The target is an SMI1/KNR4 family protein from Streptomyces.

Target sequence: MTLRRSGPSCPVASAAFLSADETTAWFRAWTGNGDLNGDGFRVFGQDGTGGYAAFWLIRRGRALVEQPVVFLGSEGETGVVACNLAGFLWLLADGFGPWEAATSYEPDRVPRANRELTAIAEDFAPHLRASATAVTEQATREFPDFGDTIMELCR

Starting binder sequence: MRKLTAREGALELLRLFIRFVESGEDEYDEEIAEELDELYDAFDDSSADDPGSAYASVSDDDFYFYYPGDDYYSPNYFYLPIRYRR

Computed backbone of the complex, before any changes:
């Protein structure tokens, strides 16, 4: 996938994703590797720890809704948190953010399903309801090499 | 668009994000960009003024969407970086 760039006169807030230049700068900083570009990722979110959630464009030629969602944390928390957008929405509906999913955070706590986020997930993918744990376990099972792949790029 | 609380605005932002991703493209979409501008104006004009709920979430304990322009930080917050800056 090739990133599209707005012209100099276009407002900065044009889309849901970081720009190509911002993604590349971030990925170079995160990996410590100035030879890389960020073209394999579409960063769409940030959590309160400063980590980034992104689509990982590993499924060449597939639509964004079918790409896995990954988290790359500011302290190195790294993981595939959902196999696709539907999984990510159900993760959120079950009260997990991407950081909690990437760290394999295990709850001792009371389940915290979110009614309004559940409604959004049901509107998008009503037949794919899953617990946060089920979402993250499937993602890890399907993409077990993400962490090693990223670490091989670090300098 | 009517005035929205921070919570309502963030849920609408997530719905708009989903529509953008469903378009199947990472290209600019003019209709979505116009809706985002309208949403931003509605959210920015909200009368809600609770710093603890300025980041859109239906549960303060589990997960929040963070709306840029607010100076709030928590590991349980998640936000979409869709906004106009400067």
């Amino acid at each position: 996938m090739t990133l599209r760039r707005s012209g100099p006169s276009c407002p900065v807030a044009s889309a849901a994703f970081l720009s190509a230049d911002e993604t590349t700068a971030w990925f170079r900083a995160w990996t410590g590797n100035g030879d890389l570009n960020g073209d394999g990722f579409r960063v769409f979110g940030q959590d309160g720890t400063g980590g980034y959630a992104a689509f990982w464009l590993i499924r060449r030629g597939r639509a964004l809704v079918e790409q896995p969602v990954v988290f790359l944390g500011s302290e190195g928390e790294t993981g595939v948190v959902a196999c696709n957008l539907a999984g990510f929405l159900w993760l959120l509906a079950d009260g997990f953010g991407p950081w909690e999913a990437a760290t394999s955070y295990e709850p001792d706590r009371v389940p915290r399903a979110n009614r309004e986020l559940t409604a959004i997930a049901e509107d998008f993918a009503p037949h794919l309801r899953a617990s946060a744990t089920a979402v993250t376990e499937q993602a890890t099972r399907e993409f077990p090499d993400f962490g090693d792949t990223i670490m091989e790029l670090c300098r | 668009m009517r005035k929205l609380t921070a919570r309502e605005g963030a849920l609408e932002l997530l719905r708009l994000f989903i529509r953008f991703v469903e378009s199947g493209e990472d290209e600019y979409d003019e209709e979505i960009a116009e809706e985002l501008d309208e949403l931003y104006d509605a959210f920015d004009d909200s009368s809600a003024d609770d710093p603890g709920s300025a980041y859109a979430s239906v549960s303060d304990d589990d997960f929040y969407f963070y709306y840029p322009g607010d100076d709030y930080y928590s590991p349980n917050y998640f936000y979409l970086p869709i906004r106009y800056r400067r």

All structures and outcomes here are model predictions, untested by experiment.

## Variant 1

Would F17I/E25L/Y28W hurt how the starting binder sticks to the target?

Result: Yes, it is predicted to hurt, so the start remains the incumbent, the best design so far. In the binder's first helix, F17 lies against target A16, F44 and F55, while the smaller isoleucine reaches only A16. Among the loop edits, W28 gains target V12 and A16, and position 25 stays unengaged. The pose shifts, and the lost aromatic packing is a plausible cost.

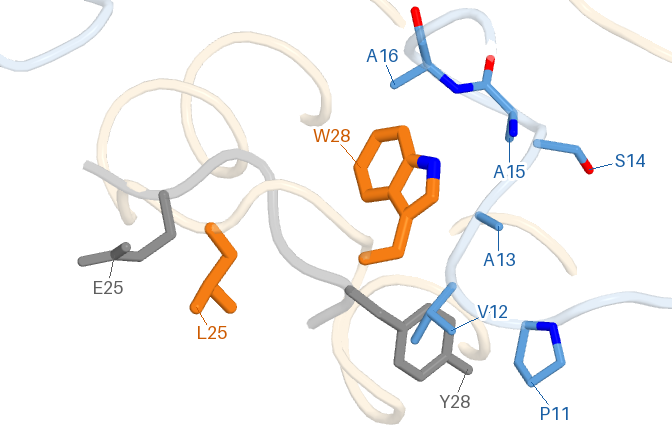
Y28W and E25L near target P11 to A16, with old side chains gray, new ones orange and target residues blue. Each close-up shows one of several predicted models, with close polar atoms joined by dashes; the text counts only contacts that most of the models share.

## Variant 2

If the binder carried D61Y/R83P, would its binding get stronger?

Result: No, predicted binding stays about the same, and the incumbent stands. Loop position 61 makes no lasting contact either way. Binder R83, also in a loop, only grazes target A13, whereas proline rests on V12 and S14. The pose shifts and binder Y67 gains contacts, without evident benefit.

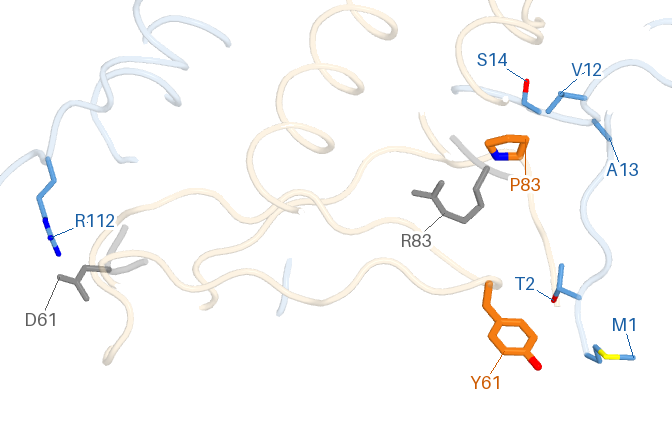
R83P and D61Y, with target M1, T2, V12 to S14 and R112.

## Variant 3

Would F20H/V58I/D70L tighten or loosen the grip on the target?

Result: Tighten it, in the model, and this becomes the incumbent. Binder loop residue D70 has no steady partner, but leucine nestles among target F96, E100, Y105 and P111 in a shifted pose. Trading a charge for a hydrophobic side chain probably suits this largely nonpolar patch, though the edit is not tested alone. Helix residue H20 touches target A16 and F17 more lightly than phenylalanine, and strand position 58 stays off the interface.

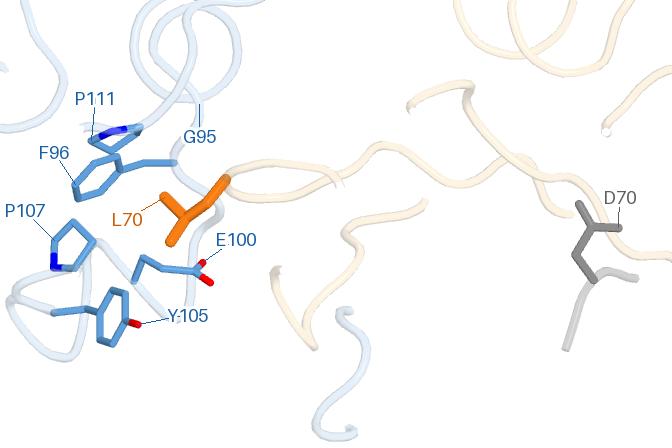
D70L with target F96, E100, Y105 and P111, the old binder laid onto the new pose.

## Variant 4

Would D45E/F78L/I82V hurt the binder's hold?

Result: No, likely no real effect is predicted, and the edits are dropped. In the binder's third strand, F78 touches target F44 to Q46, A53, F88 and P98. Leucine keeps F88 and P98 and adds L92, suggesting that a smaller hydrophobic residue can serve. Position 82 on that strand only brushes the target, and loop position 45 stays clear.

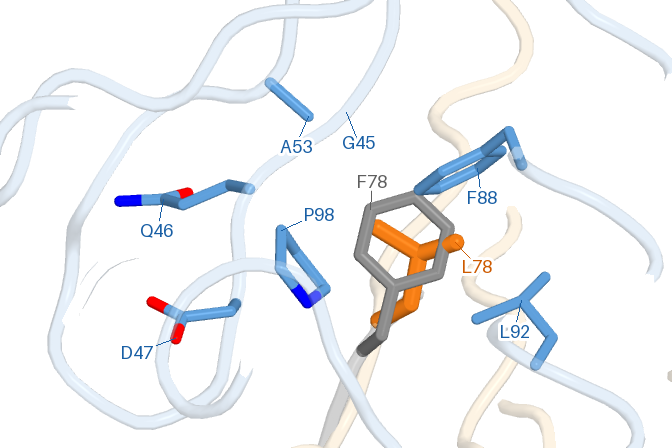
F78L amid target G45 to D47, A53, F88, L92 and P98.

## Variant 5

With L14S/I18M/N76Q, would binding get stronger?

Result: No, it is predicted to weaken sharply, so the incumbent stays. In the binder's first helix, serine at 14 keeps target I120 but loses L89, while methionine at 18 keeps L89 but loses F124. Loop residue Q76 lacks asparagine's hydrogen bond to target E100, and the pose shifts. Thinner cover of the target's hydrophobic helices may explain much of the drop.

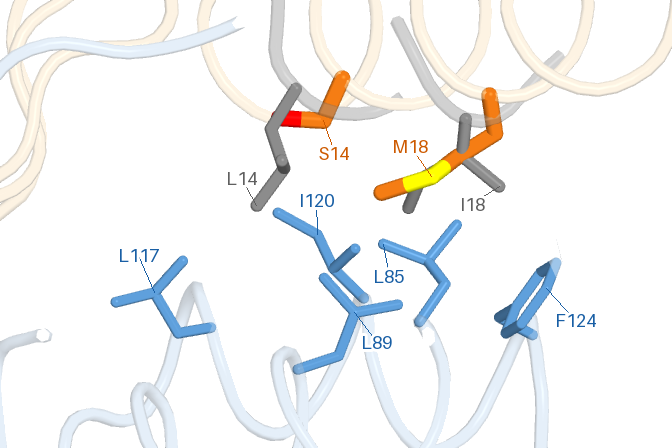
I18M and L14S beside target L85, L89, L117, I120 and F124.

## Variant 6

Would I18K/E22L/Y77L tighten or loosen the grip?

Result: Loosen it greatly, by prediction, and the edits are discarded. Binder K18 forms a salt bridge with target D123 and still touches F124, but gives up L89. The ion pair probably cannot replace that hydrophobic fit. Further along the helix, L22 adds target V65, while strand residue L77 keeps the backbone hydrogen bond to target G48. Binder Y28 also loses its hold on target S14 to A16.

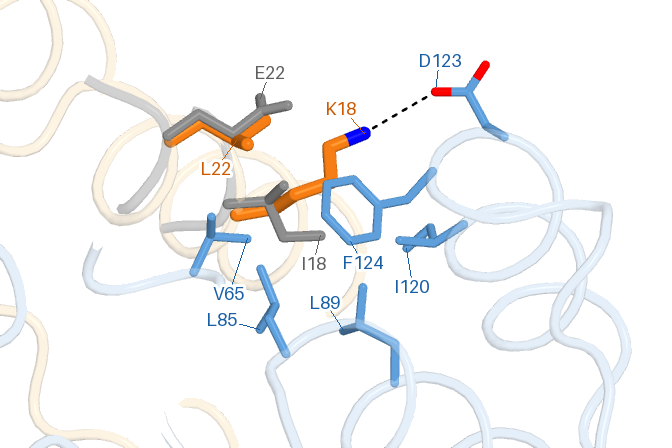
I18K and E22L with target V65, L85, L89, I120, D123 and F124.

## Variant 7

Would I18N/Y64N/R85T hurt how the binder sticks?

Result: Yes, it is predicted to hurt badly, and the incumbent holds. The variant cannot be placed reliably, so its contacts are unknown. In the incumbent, binder I18 meets target L89 and F124, loop residue R85 touches target S14, and strand residue Y64 has no steady partner. Polar asparagine seems a poor match at 18, though losing Y64 could also disturb the binder's fold.

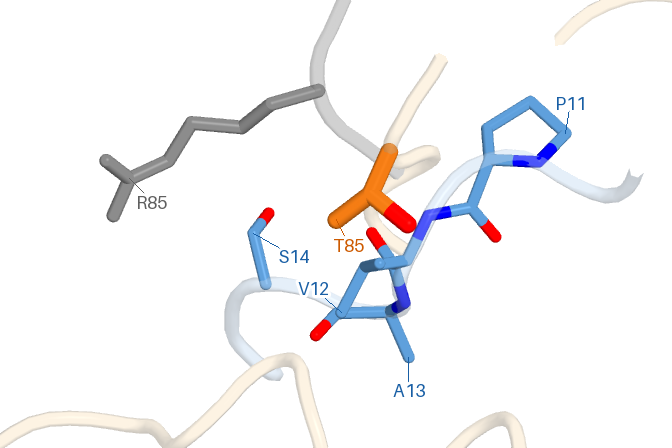
R85T near target P11 to S14, the variant laid onto the earlier design's pose.

## Variant 8

If the binder carried P75G/L80I, would binding get stronger?

Result: Yes, it is expected to strengthen, making this the incumbent. Binder strand position 80 leans on target F44 before and after, and loop position 75 stays unengaged, so these contacts do not explain the gain. Glycine's flexibility or isoleucine's preference for strands may help. Elsewhere, binder E22 gains target V65, and binder Y67 gains target L92.

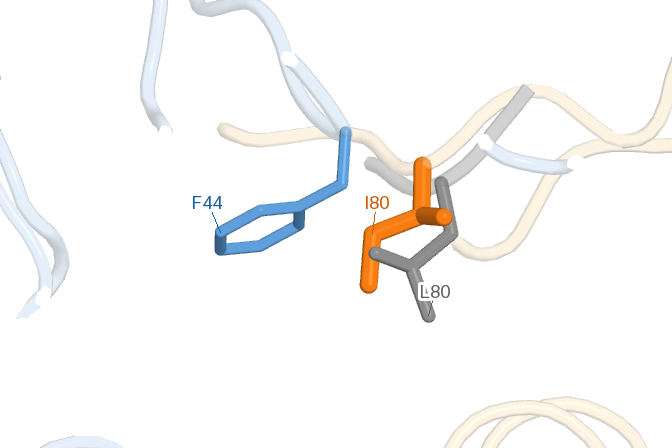
L80I beside target F44.

## Variant 9

Would Y28F/Y79H/Y84F tighten or loosen the grip?

Result: Neither, the prediction suggests, so nothing carries forward. In the binder's loops, F28 keeps tyrosine's contacts with target A13 to A16, and F84 keeps those with P11 to A13, so both hydroxyls seem dispensable. Strand residue H79 loses a side-chain hydrogen bond to target Q46 and contact with D47, but preserves the backbone pairing with Q46.

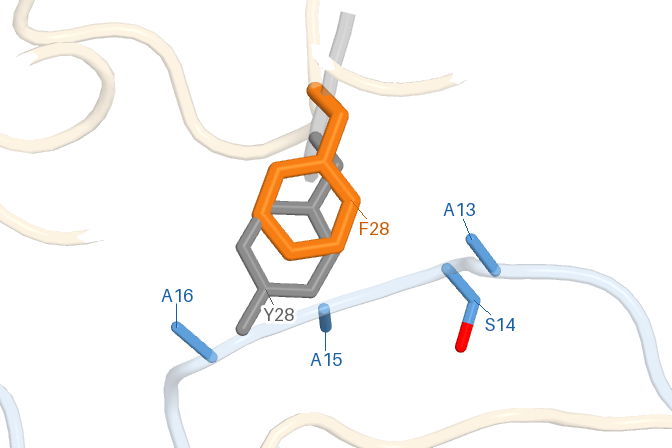
Y28F against target A13 to A16.

## Variant 10

Would L14M/E22Q/L36I hurt the binder's hold?

Result: Yes, a weaker hold is predicted, and the incumbent stays. Binder M14, like serine earlier, keeps target I120 but loses L89, hinting that leucine's shape matters here. Q22 retains target V65 and F124, while I36, in the second helix, loses target A13. Binder Y67 also slips from target F96 and G97, so the cost may be shared.

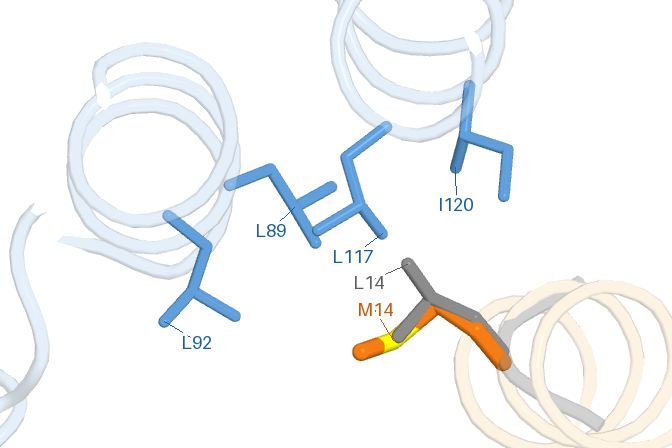
L14M with target L89, L92, L117 and I120.

## Variant 11

With L11E/I18F/R83Y, would binding get stronger?

Result: No, it would weaken in the model, and the edits are dropped. Binder helix position 11 still meets target E116 and I120, but glutamate brings a like charge close to E116, probably causing repulsion. F18 keeps target L89 and trades F124 for L85 and I120, while binder L14 loses L89. Y83 gives up arginine's backbone hydrogen bonds to target S14.

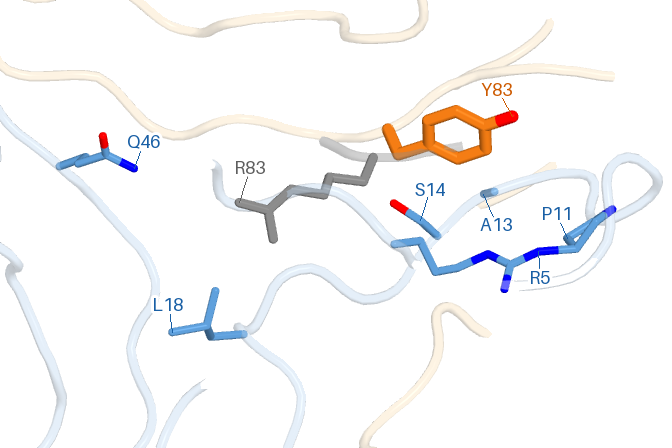
R83Y near target R5, P11, A13, S14, L18 and Q46.

## Variant 12

Would E22R/R85F tighten or loosen the grip?

Result: Likely neither, as modelled, so the incumbent stands. Binder position 22 touches target V65 and F124 with either charge, suggesting that the side chain's nonpolar stem does the work. Near the binder's end, F85 exchanges a backbone hydrogen bond with target V12 for contact with S14.

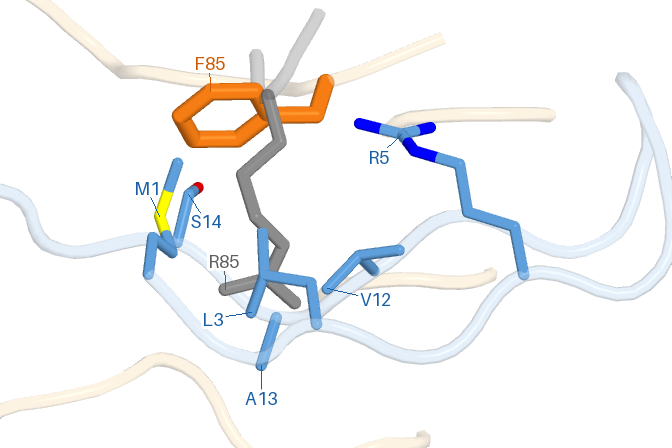
R85F with target M1, L3, R5 and V12 to S14, the old binder laid onto the new pose.

## Variant 13

Would Y67D/L70D/P81R hurt how the binder sticks?

Result: Yes, it is predicted to hurt, and the incumbent remains. Y67, in the binder's second strand, hydrogen bonds to the backbone of target L92, G95 and F96 and reaches G97 and L117. Binder L70 covers target G95, F96, P107 and P111. Both aspartates lose all steady contact, probably being too short and polar for this surface. Strand residue R81 gains a backbone hydrogen bond with target F44, apparently too little to compensate.

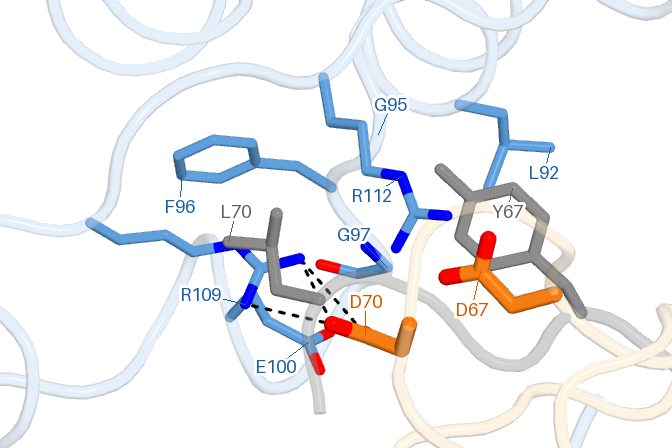
Y67D and L70D with target L92, G95 to G97, E100, R109 and R112.

## Variant 14

If the binder carried A54P/P81R/I82F, would binding get stronger?

Result: Yes, stronger binding is predicted, and this becomes the incumbent. Binder loop residue P54 settles against target L117, which alanine only skims. Strand residue F82 reaches target A16, where isoleucine has no steady contact, while R81, like proline, only brushes the target. The added nonpolar contact may help, as may new hydrogen bonds from binder Y28, L70 and N76 to target A15, E100 and D47, respectively.

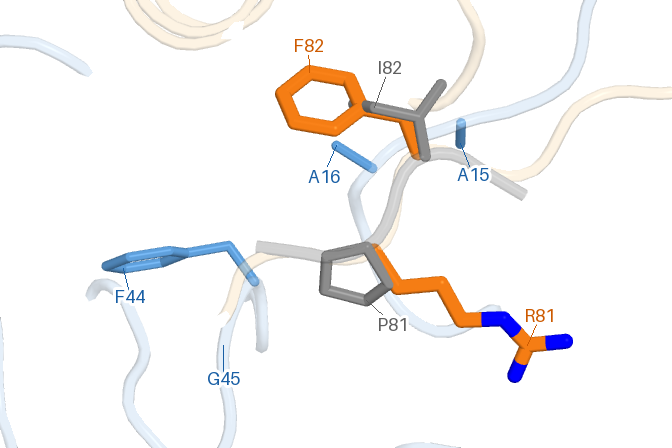
P81R and I82F beside target A15, A16, F44 and G45.

## Variant 15

Would D41A/R83K tighten or loosen the grip?

Result: Neither, by prediction, so the incumbent is kept. Binder K83 preserves arginine's salt bridge with target E22 and backbone pairing with A15, adding hydrogen bonds to S14 and F17. Binder N76 loses its bonds to target D47 and G48, perhaps offsetting this. Position 41, in the second helix, stays off the interface.

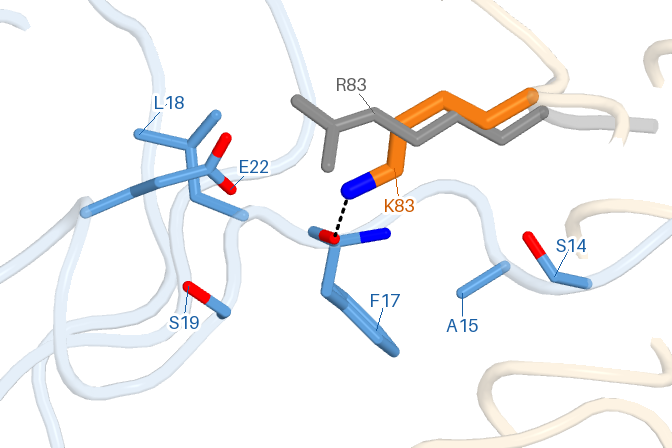
R83K with target S14, A15, F17 to S19 and E22.

## What the target wants

The best design is variant 14, carrying F20H/A54P/V58I/D70L/P75G/L80I/P81R/I82F, and is predicted to bind far better than the start.

Final binder sequence: MRKLTAREGALELLRLFIRHVESGEDEYDEEIAEELDELYDAFDDSSADDPGSPYASISDDDFYFYYPGLDYYSGNYFYIRFRYRR

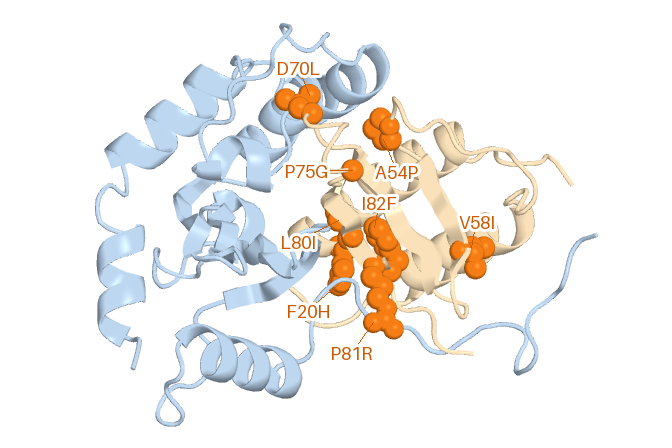
The final complex, with the target pale blue, the binder pale orange and changed side chains as orange spheres.

The predictions favor a hydrophobic face on the binder's first helix: L11, L14, I18 and V21 against target V65, L85, L89, I120 and F124, with aromatic F17 on target F44. Every variant replacing binder L14 or I18 fares worse, even with nonpolar substitutes, though always alongside other edits.

They also favor backbone pairing of binder 77 and 79 with target G48 and Q46, with phenylalanine or leucine at 78. Binder Y67 and L70 supply a hydrogen-bonding ring and a nonpolar side chain around target F96. An aromatic residue suits binder 28, and P54 and F82 may add useful contact, while positions 22 and 85 seem tolerant.

The predictions argue against polar residues at binder 14 and 18, a negative charge at 11 beside target E116, and aspartates at 67 and 70.